# Reshaping a minibinder against an Apea-like HEPN domain protein

The target was an Apea-like HEPN domain-containing protein from Gammaproteobacteria, and the sequence used may represent a single domain of it. The site was mostly helical, with nonpolar and charged side chains along the helices and some neighboring loops.

Target sequence: MNIFEELEVIYSEIDNHYAQKELEARNNFDSNQERGFARKRELNDHAYYLFMFTRFEDHIREESSKLIKQCQDNITDWNQRRPWDILPNDKSSDKLFFLNRVALLVDKGSHHYQSIKGYYDLRNTIGHGGTFTTPIFIPTVVNDFNRYSIMLLA

The starting 68-residue minibinder: MEERFARLLREAIEQIRRRRSSDYSPQFRFLLIFMVVQYPPLLKEKNGDSGNSDAVRAFYEFLDFIDD

Predicted complex (target, then binder):
């Protein structure tokens, strides 16, 4: 079971709990409690998205750094090697931004790049003034991050 | 489940610590606090009192993290 599926297991247990509480509140005509549990489901969606994106970002940092290191070590022609020589080869470096790391691993013109950019933009929206109301469907995020992690190997 | 949550939380904290804190916003901090606070009550409701568990230790490690 990979990291995104492990996070989804925990997410689903919590979401099912709140969904049950929301339904009970609805059946008891308690609209305040119903809205409260619905809000907790929204917050849970965003919290687990943040965790999943953070782990996906770590994958991108690791694979892009492997690629940079491989190119620096193995390309013998200086004209071919020199654009790689100026890039950091450690996954912790902030000198190479996330979307630039993605662009080393996938064609910027591809729908995969655009999808990953969309997830990155969503993460920034959440982090920079969001009210945690944007709909997020966690099963789709899990499926996409699983696929991209397999596809984006150095 | 409790052990899985504790492991995943510690790993996420470690990844955030390895990066510059400039990417760590008050909104992200709030979501992390929300996730941690909501999870232990669910475990206690389901399993009874387990105050010395990995989840409790992860919770205290998380509290140390947010004080930074």
């Amino acid at each position: 079971m990979n990291i995104f599926e492990e996070l989804e297991v925990i997410y689903s247990e919590i979401d099912n709990h709140y969904a049950q509480k929301e339904l009970e509140a609805r059946n008891n005509f308690d609209s305040n409690q119903e809205r409260g549990f619905a809000r907790k489901r929204e917050l849970n969606d965003h919290a687990y998205y943040l965790f999943m994106f953070t782990r996906f970002e770590d994958h991108i940092r690791e694979e892009s750094s492997k690629l940079i290191k491989q190119c620096q070590d193995n390309i013998t022609d200086w004209n071919q090697r020199r654009p790689w020589d100026i890039l950091p080869n450690d996954k912790s470096s902030d000198k190479l931004f996330f979307l630039n790391r993605v662009a080393l691993l996938v064609d910027k013109g591809s729908h995969h790049y655009q999808s990953i950019k969309g997830y990155y933009d969503l993460r920034n929206t959440i982090g920079h003034g969001g009210t945690f109301t944007t709909p997020i469907f966690i099963p789709t995020v899990v499926n996409d991050f699983n696929r991209y992690s397999i596809m984006l190997l150095a | 489940m409790e052990e899985r949550f504790a492991r995943l939380l510690r790993e996420a904290i470690e990844q955030i610590r390895r990066r510059r804190s400039s990417d760590y916003s008050p909104q992200f901090r709030f979501l992390l606090i929300f996730m941690v606070v909501q999870y232990p009550p669910l475990l206690k409701e389901k399993n009874g009192d387990s105050g010395n568990s990995d989840a409790v230790r992860a919770f205290y490690e998380f509290l140390d993290f947010i004080d930074d």

All structures and outcomes here were computed, and none was confirmed by experiment. At each step, a script made substitutions in the parent, meaning the best design up to that point. Substituted residues always belong to the binder, and the residues they touch belong to the target.

## Step 1: E11->N + E45->Q

Binder E11, in helix 1, formed a salt bridge with target R55, while E45 in helix 3 only grazed H17 and K21. The variant was a much poorer predicted binder and could not be placed reliably on the target. Asparagine is shorter than glutamate and uncharged, so losing the bridge was a plausible cause, though the two substitutions were not separated.

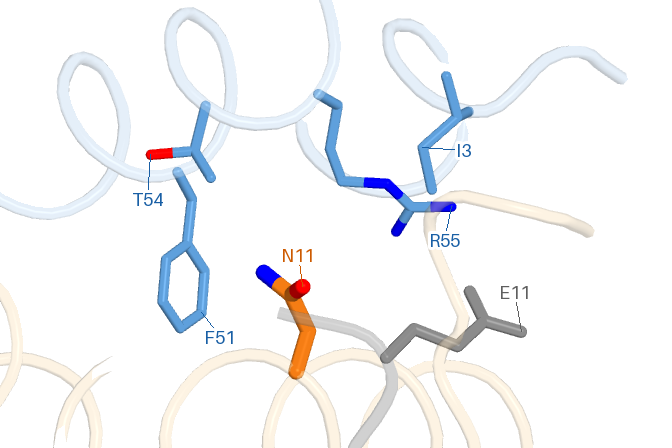
E11->N overlaid on the parent's pose, with the old side chain gray, the new one orange, and target I3, F51, T54 and R55 blue. These views use one predicted model apiece and draw its polar contacts as dashes; the description keeps to bonds found in a majority of the models.

## Step 2: F5->L + Q38->S

F5 in helix 1 rested against target I10, and Q38 in helix 2 hydrogen-bonded to Y18. The modelled interaction got much weaker, leaving no trustworthy pose. Both replacements were smaller and may have fallen short of their partners.

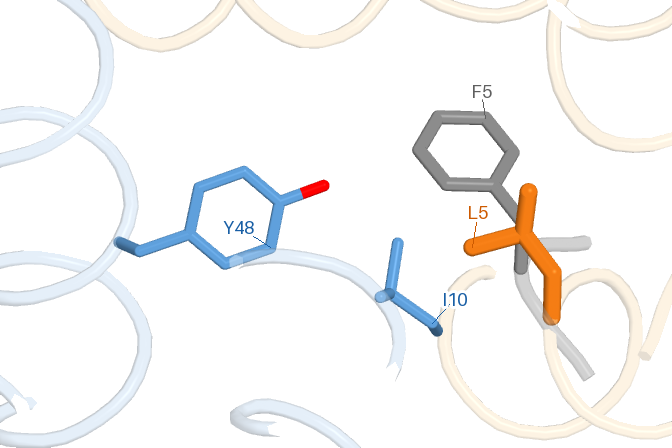
F5->L beside target I10 and Y48.

## Step 3: F30->W + Y39->L

Helix 2 residue F30 lay against target L43 and F132, and Y39, in the following loop, covered I10 and I14. This design was expected to be a far weaker binder, and its placement was uncertain. Tryptophan may have crowded its neighbors, or leucine may have covered less than the tyrosine ring.

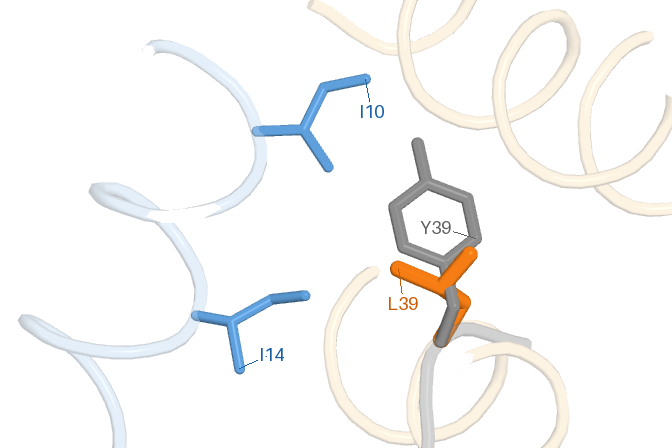
Y39->L with target I10 and I14.

## Step 4: R20->Y + D23->L

In the loop after helix 1, R20 made a backbone hydrogen bond to target D94. D23 made one to R123, while sitting near the like charge of D94. The pair gave a poorer predicted binder with no dependable pose. Any relief from charge repulsion was perhaps outweighed by putting hydrophobic groups in polar surroundings.

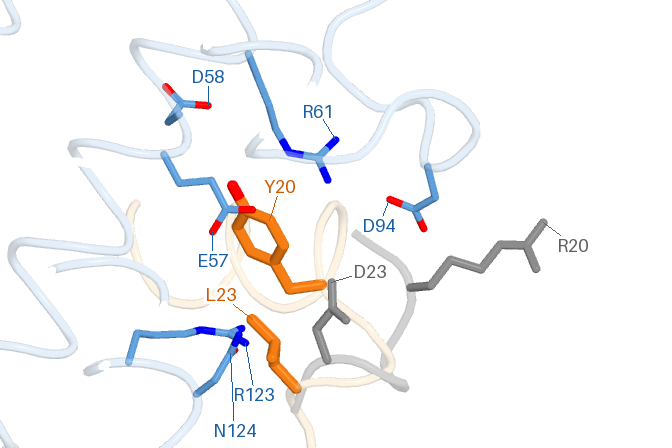
R20->Y + D23->L overlaid on the parent's pose, among target E57, D58, R61, D94, R123 and N124.

## Step 5: E11->R + Y39->F

The parent paired E11 with target R55 and set Y39 against I10 and I14. With these substitutions the modelled interaction got weaker, and the new contacts could not be read reliably. Arginine would be expected to repel R55, although the loss of the tyrosine hydroxyl could also have mattered.

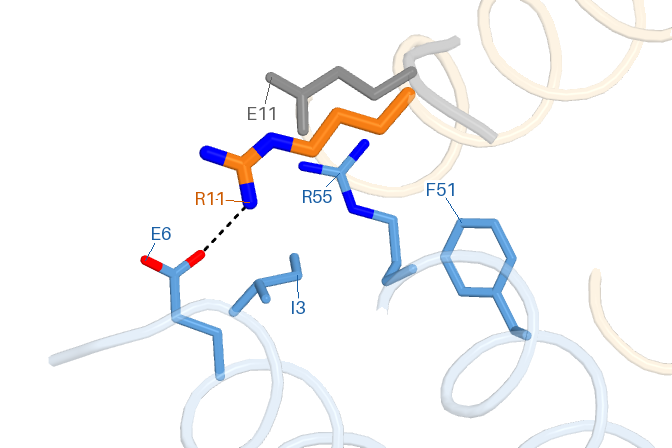
E11->R near target I3, E6, F51 and R55.

## Step 6: L9->F + F34->A

L9 in helix 1 touched target F51, and F34 in helix 2 spread across K40, L43 and N44. The result was a poorer predicted binder whose position was unresolved. Trimming a ring to a methyl group probably removed useful packing, and the added bulk at position 9 may not have fitted.

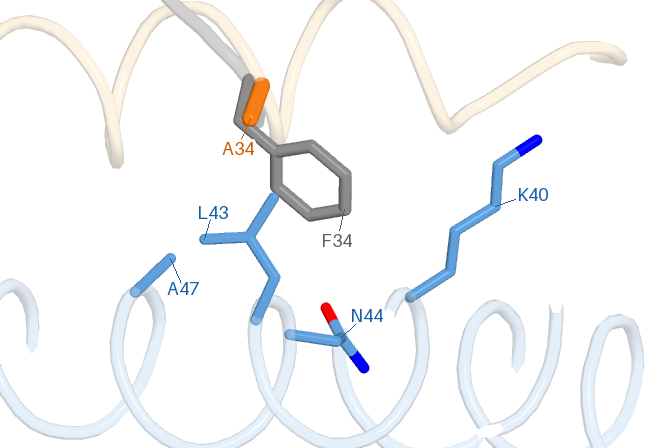
F34->A opposite target K40, L43, N44 and A47.

## Step 7: Q15->A + R18->H + F30->H

Q15 in helix 1 leaned on target R55 and D58, loop residue R18 sat near the similarly charged K91, and F30 met L43 and F132. A weaker binder was expected from this combination, and no convincing pose emerged. Alanine offers little surface, and polar histidine may have suited the nonpolar partners of position 30 poorly.

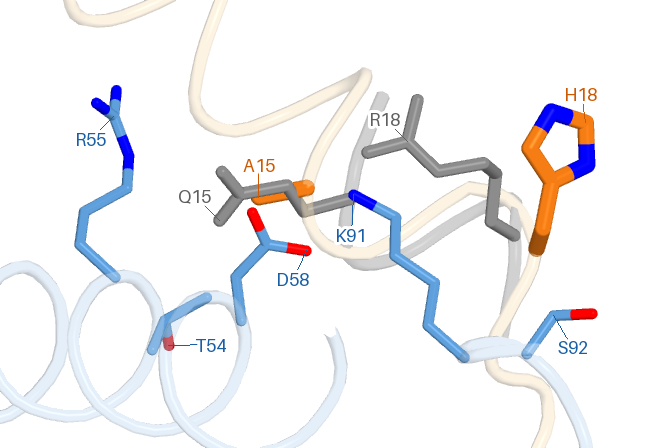
Q15->A + R18->H with target T54, R55, D58, K91 and S92.

## Step 8: F28->W + E45->Y

F28 in helix 2 nestled among target L50, R123, I126 and G127, whereas E45 scarcely reached H17 and K21. The modelled interaction weakened, with no reliable placement. The larger tryptophan may have been hard to fit among those neighbors, but an effect of the tyrosine could not be excluded.

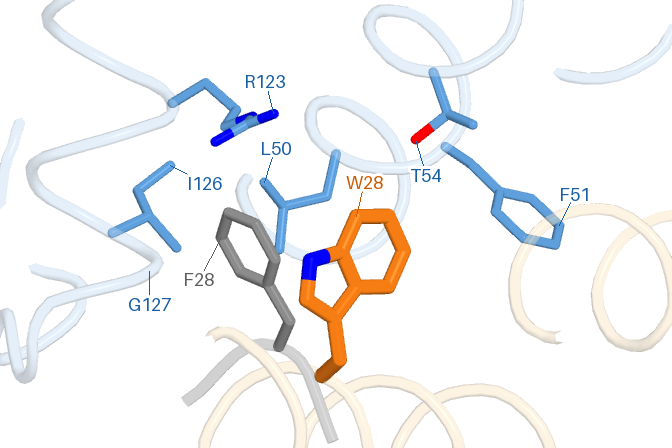
F28->W amid target L50, F51, T54, R123, I126 and G127.

## Step 9: Q15->I + K46->I

Q15 contacted target R55 and D58, and K46 in helix 3 formed a salt bridge with E13. Predicted binding was essentially unchanged, so the parent was kept.

I15 touched the same partners as the glutamine. I46 made no lasting contact, and binder R20 stopped resting on target D94. Unless opposing effects cancelled, position 15 tolerated a branched nonpolar residue and the E13 bridge contributed little, as is common for salt bridges exposed to water.

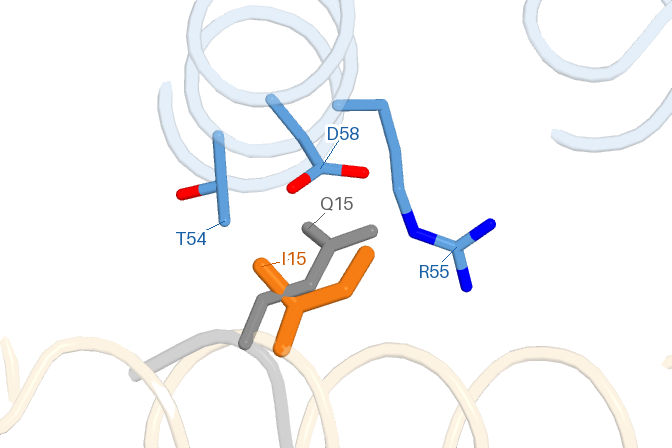
Q15->I alongside target T54, R55 and D58.

## Step 10: L8->R + Q15->Y

L8 in helix 1 was tucked against target I3, E6 and L7, with Q15 farther along at R55 and D58. This variant was a far poorer predicted binder and lacked a credible pose. Placing a charge beside nonpolar I3 and L7 was probably costly, and the large tyrosine may have added strain.

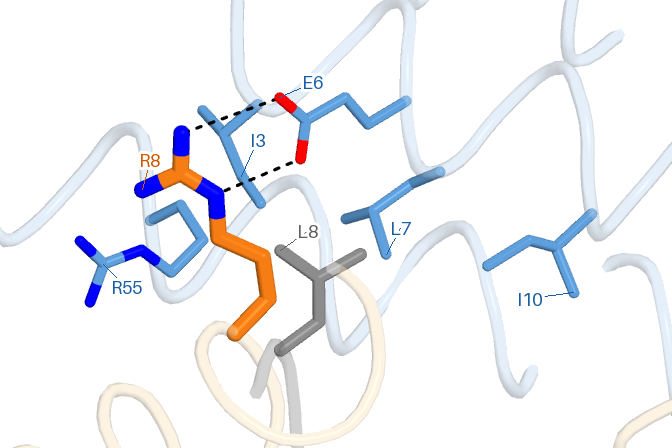
L8->R among target I3, E6, L7, I10 and R55.

## Step 11: F5->Y + F28->Y

Each substitution added a hydroxyl to a ring, with F5 facing target I10 and F28 facing L50, R123, I126 and G127. The design was expected to be a weaker binder, and its pose was uncertain. Burying a hydroxyl without a hydrogen-bond partner is unfavorable, which might have applied at either position.

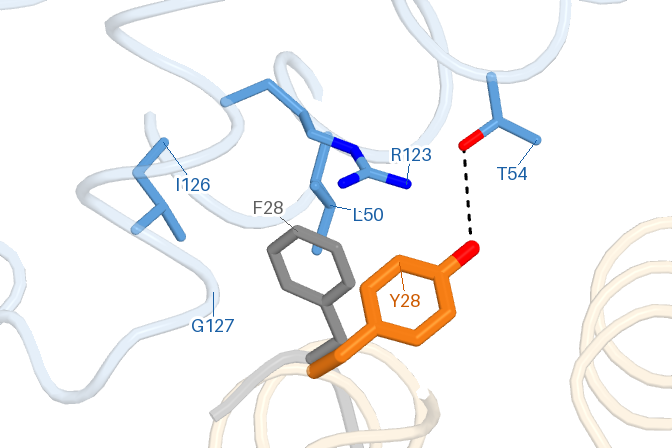
F28->Y near target L50, T54, R123, I126 and G127.

## Step 12: L8->I + L32->M + E45->R

The parent was still the starting design, in which L8 touched target I3, E6 and L7, L32 in helix 2 touched F51, and E45 brushed H17 and K21. The modelled interaction got much stronger, and all three substitutions were carried forward.

I8 kept I3 and L7 but exchanged E6 for F51. M32 reached A47 as well as F51, while R45 had no consistent partner. Elsewhere, binder Q38 gained a hydrogen bond to target N44, and binder F62 in helix 4 met F51. Binder R4 lost its contact with I10, and binder R18 no longer sat near K91. Closer nonpolar packing around target F51 was a likely explanation, though no single substitution could be credited.

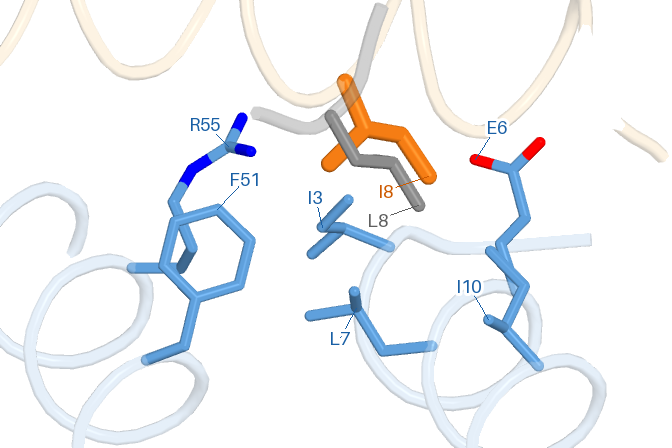
L8->I with target I3, E6, L7, I10, F51 and R55.

## Step 13: F30->Y + M35->I

Along helix 2, F30 contacted target L43 and F132, and M35 lay against Y48 and F51. Changing both produced a much poorer predicted binder that could not be positioned with confidence. Isoleucine branches near the backbone and may have lacked methionine's flexible reach, while tyrosine brought a polar group toward nonpolar partners.

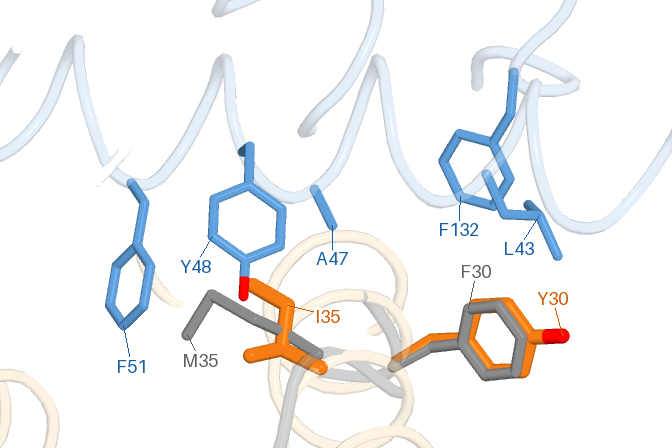
F30->Y + M35->I facing target L43, A47, Y48, F51 and F132.

## Step 14: L31->Y + Y39->M

L31 in helix 2 was surrounded by target H46, A47, L50 and F132, and Y39 rested on I10 and I14. The modelled interaction became far weaker, without a dependable pose. A space that suited leucine may have been too tight for tyrosine, and methionine may have been a poor stand-in for the flat ring at position 39.

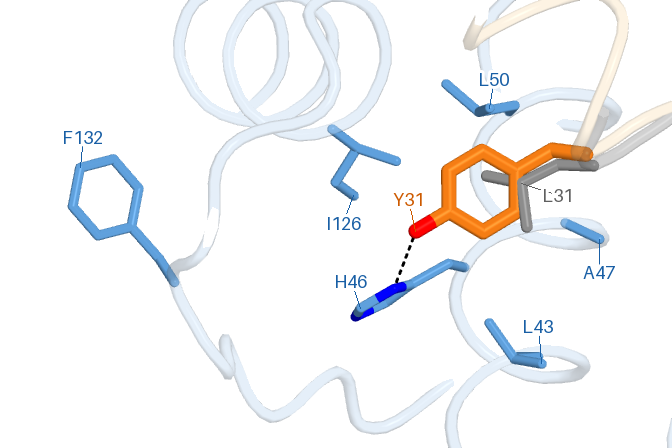
L31->Y amid target L43, H46, A47, L50, I126 and F132.

## Step 15: Q27->M + F30->L

Early in helix 2, Q27 touched target G127 and F132, and F30 touched L43 and F132. The variant was expected to be a much weaker binder, and its contacts were unresolved. Position 27 may have needed a polar tip near the target backbone, or leucine may have supplied too little surface at position 30.

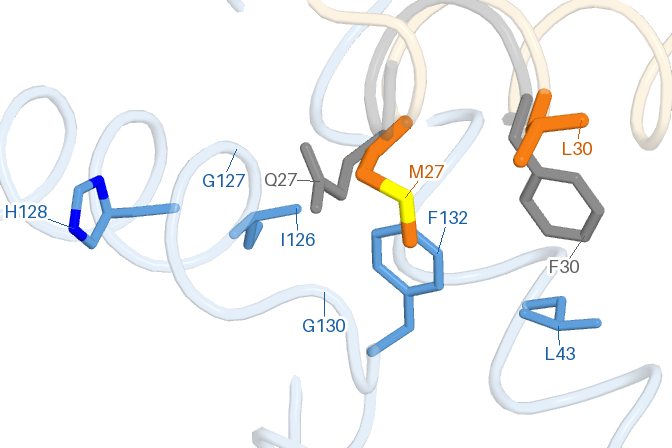
Q27->M + F30->L beside target L43, I126, G127, H128, G130 and F132.

## Step 16: I8->F + Q15->V + Q38->S

I8 sat against target I3, L7 and F51. Q15 touched D58 and hydrogen-bonded to R55, while Q38 touched I14 and hydrogen-bonded to Y18 and N44. Together the substitutions made a far poorer predicted binder.

F8 left I3 and contacted L7, I10, Y48 and F51, while V15 kept only R55. S38 still touched Y18 but lost the hydrogen bonds. Binder R4 shifted its packing from target E6 to I10, and binder F62 lost F51. The bulky ring may have disturbed the fit, and serine was probably too short to replace glutamine.

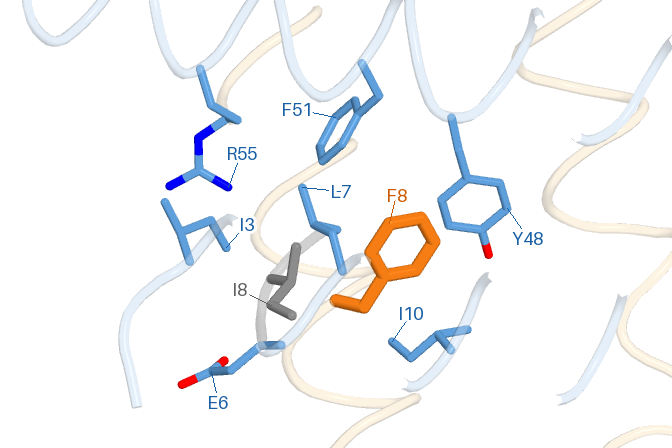
I8->F among target I3, E6, L7, I10, Y48, F51 and R55.

## Step 17: A12->F + Y24->F

A12 in helix 1 offered a methyl group to target F51, and loop residue Y24 had no regular contact with the target. This design was a better predicted binder and became the parent.

F12 reached T54 as well as F51, and binder L9 now also met F51. F24 still had no steady partner. The contacts suggested that the ring at position 12 filled spare room, although an indirect effect from position 24 remained possible.

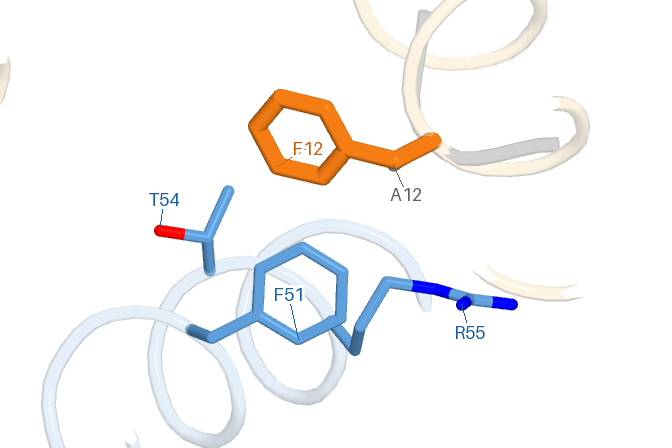
A12->F next to target F51, T54 and R55.

## Step 18: I8->L + M32->F

I8, here returned to its original leucine, had touched target I3, L7 and F51, and M32 had touched A47 and F51. The modelled interaction got weaker, so the parent stayed.

L8 went back to I3, E6 and L7, and F32 settled on L50, leaving neither on F51. Binder S25 gained a hydrogen bond to the target G127 backbone, and binder F28 gained R123 and I126. Those additions apparently did not make up for the packing lost at F51.

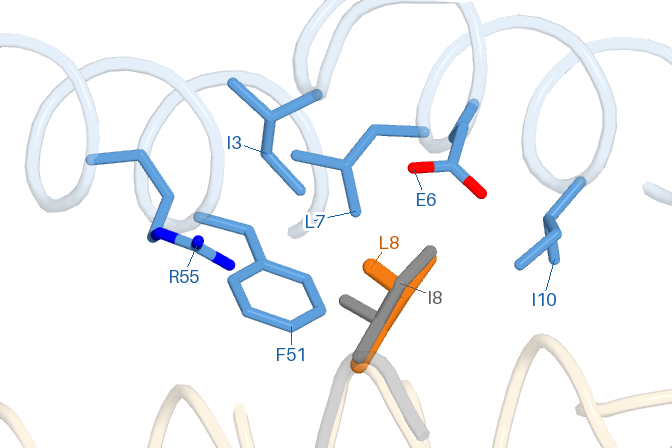
I8->L with target I3, E6, L7, I10, F51 and R55.

## Step 19: Q15->V + Q27->E

In this parent, Q15 hydrogen-bonded to target R55 and D58, and Q27 lay against G127 and F132. The variant was expected to be a stronger binder, and both substitutions were kept.

V15 rested against R55 and D58 without the hydrogen bonds. E27 held its earlier contacts and added a hydrogen bond to the backbone of target G129. Binder F12 also reached R55, and binder L31 reached L43. A carboxylate is a good acceptor for backbone NH groups, which may have helped, but its share could not be separated from valine's. Q15->V had also appeared in step 16, suggesting that the loss there came from the accompanying substitutions or the different parent.

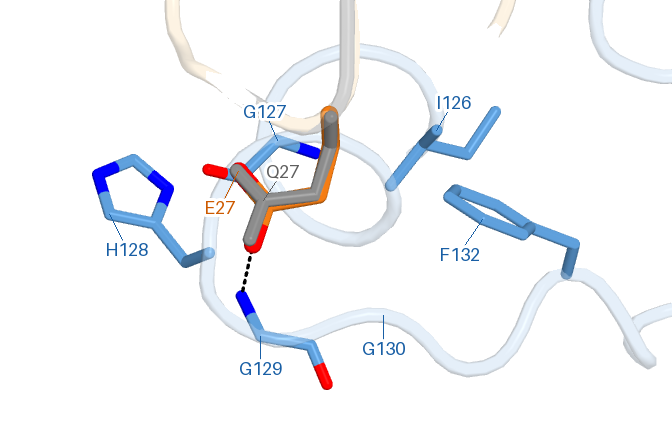
Q27->E beside target I126, G127, H128, G129, G130 and F132.

## The final design

The best design came from step 19 and carried L8->I + A12->F + Q15->V + Y24->F + Q27->E + L32->M + E45->R. It was a much better predicted binder than the start, with a confidently modelled interface.

Final sequence: MEERFARILREFIEVIRRRRSSDFSPEFRFLMIFMVVQYPPLLKRKNGDSGNSDAVRAFYEFLDFIDD

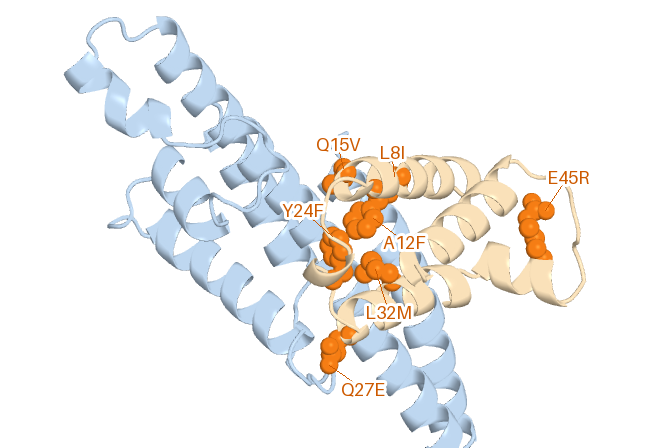
The final complex, with the target pale blue, the binder pale orange, and side chains that differ from the start as orange spheres.

## What this target wants from a binder

The predictions favored nonpolar side chains gathered around target F51, supplied by binder I8, L9, F12, M32, M35 and F62. Shape seemed to matter as much as size: the preferred designs had isoleucine at 8, an aromatic ring at 12, and flexible methionines at 32 and 35. Because substitutions always came in groups, these preferences for individual positions remained inferences.

Around that center, the favored binder kept F5 and Y39 on the target helix bearing I10, and F28, F30, L31 and F34 across the surface that includes target L43, L50 and F132. Its polar contacts included salt bridges from binder R4 and R7 to target E6, E11 to R55, and R19 to E57, plus hydrogen bonds from binder Q38 to target Y18 and E27 to the G129 backbone. Binder position 15 accepted a compact branched residue, while 24, 45 and 46 appeared to need no direct contact.

The predictions disfavored designs with arginine or phenylalanine at binder position 8, no negative charge at 11, larger rings at 28, aromatics at 31 or 32, or shortened side chains at 34 or 38. Every variant that replaced binder F5, F30 or Y39 was also a poorer predicted binder, even when the replacement looked conservative.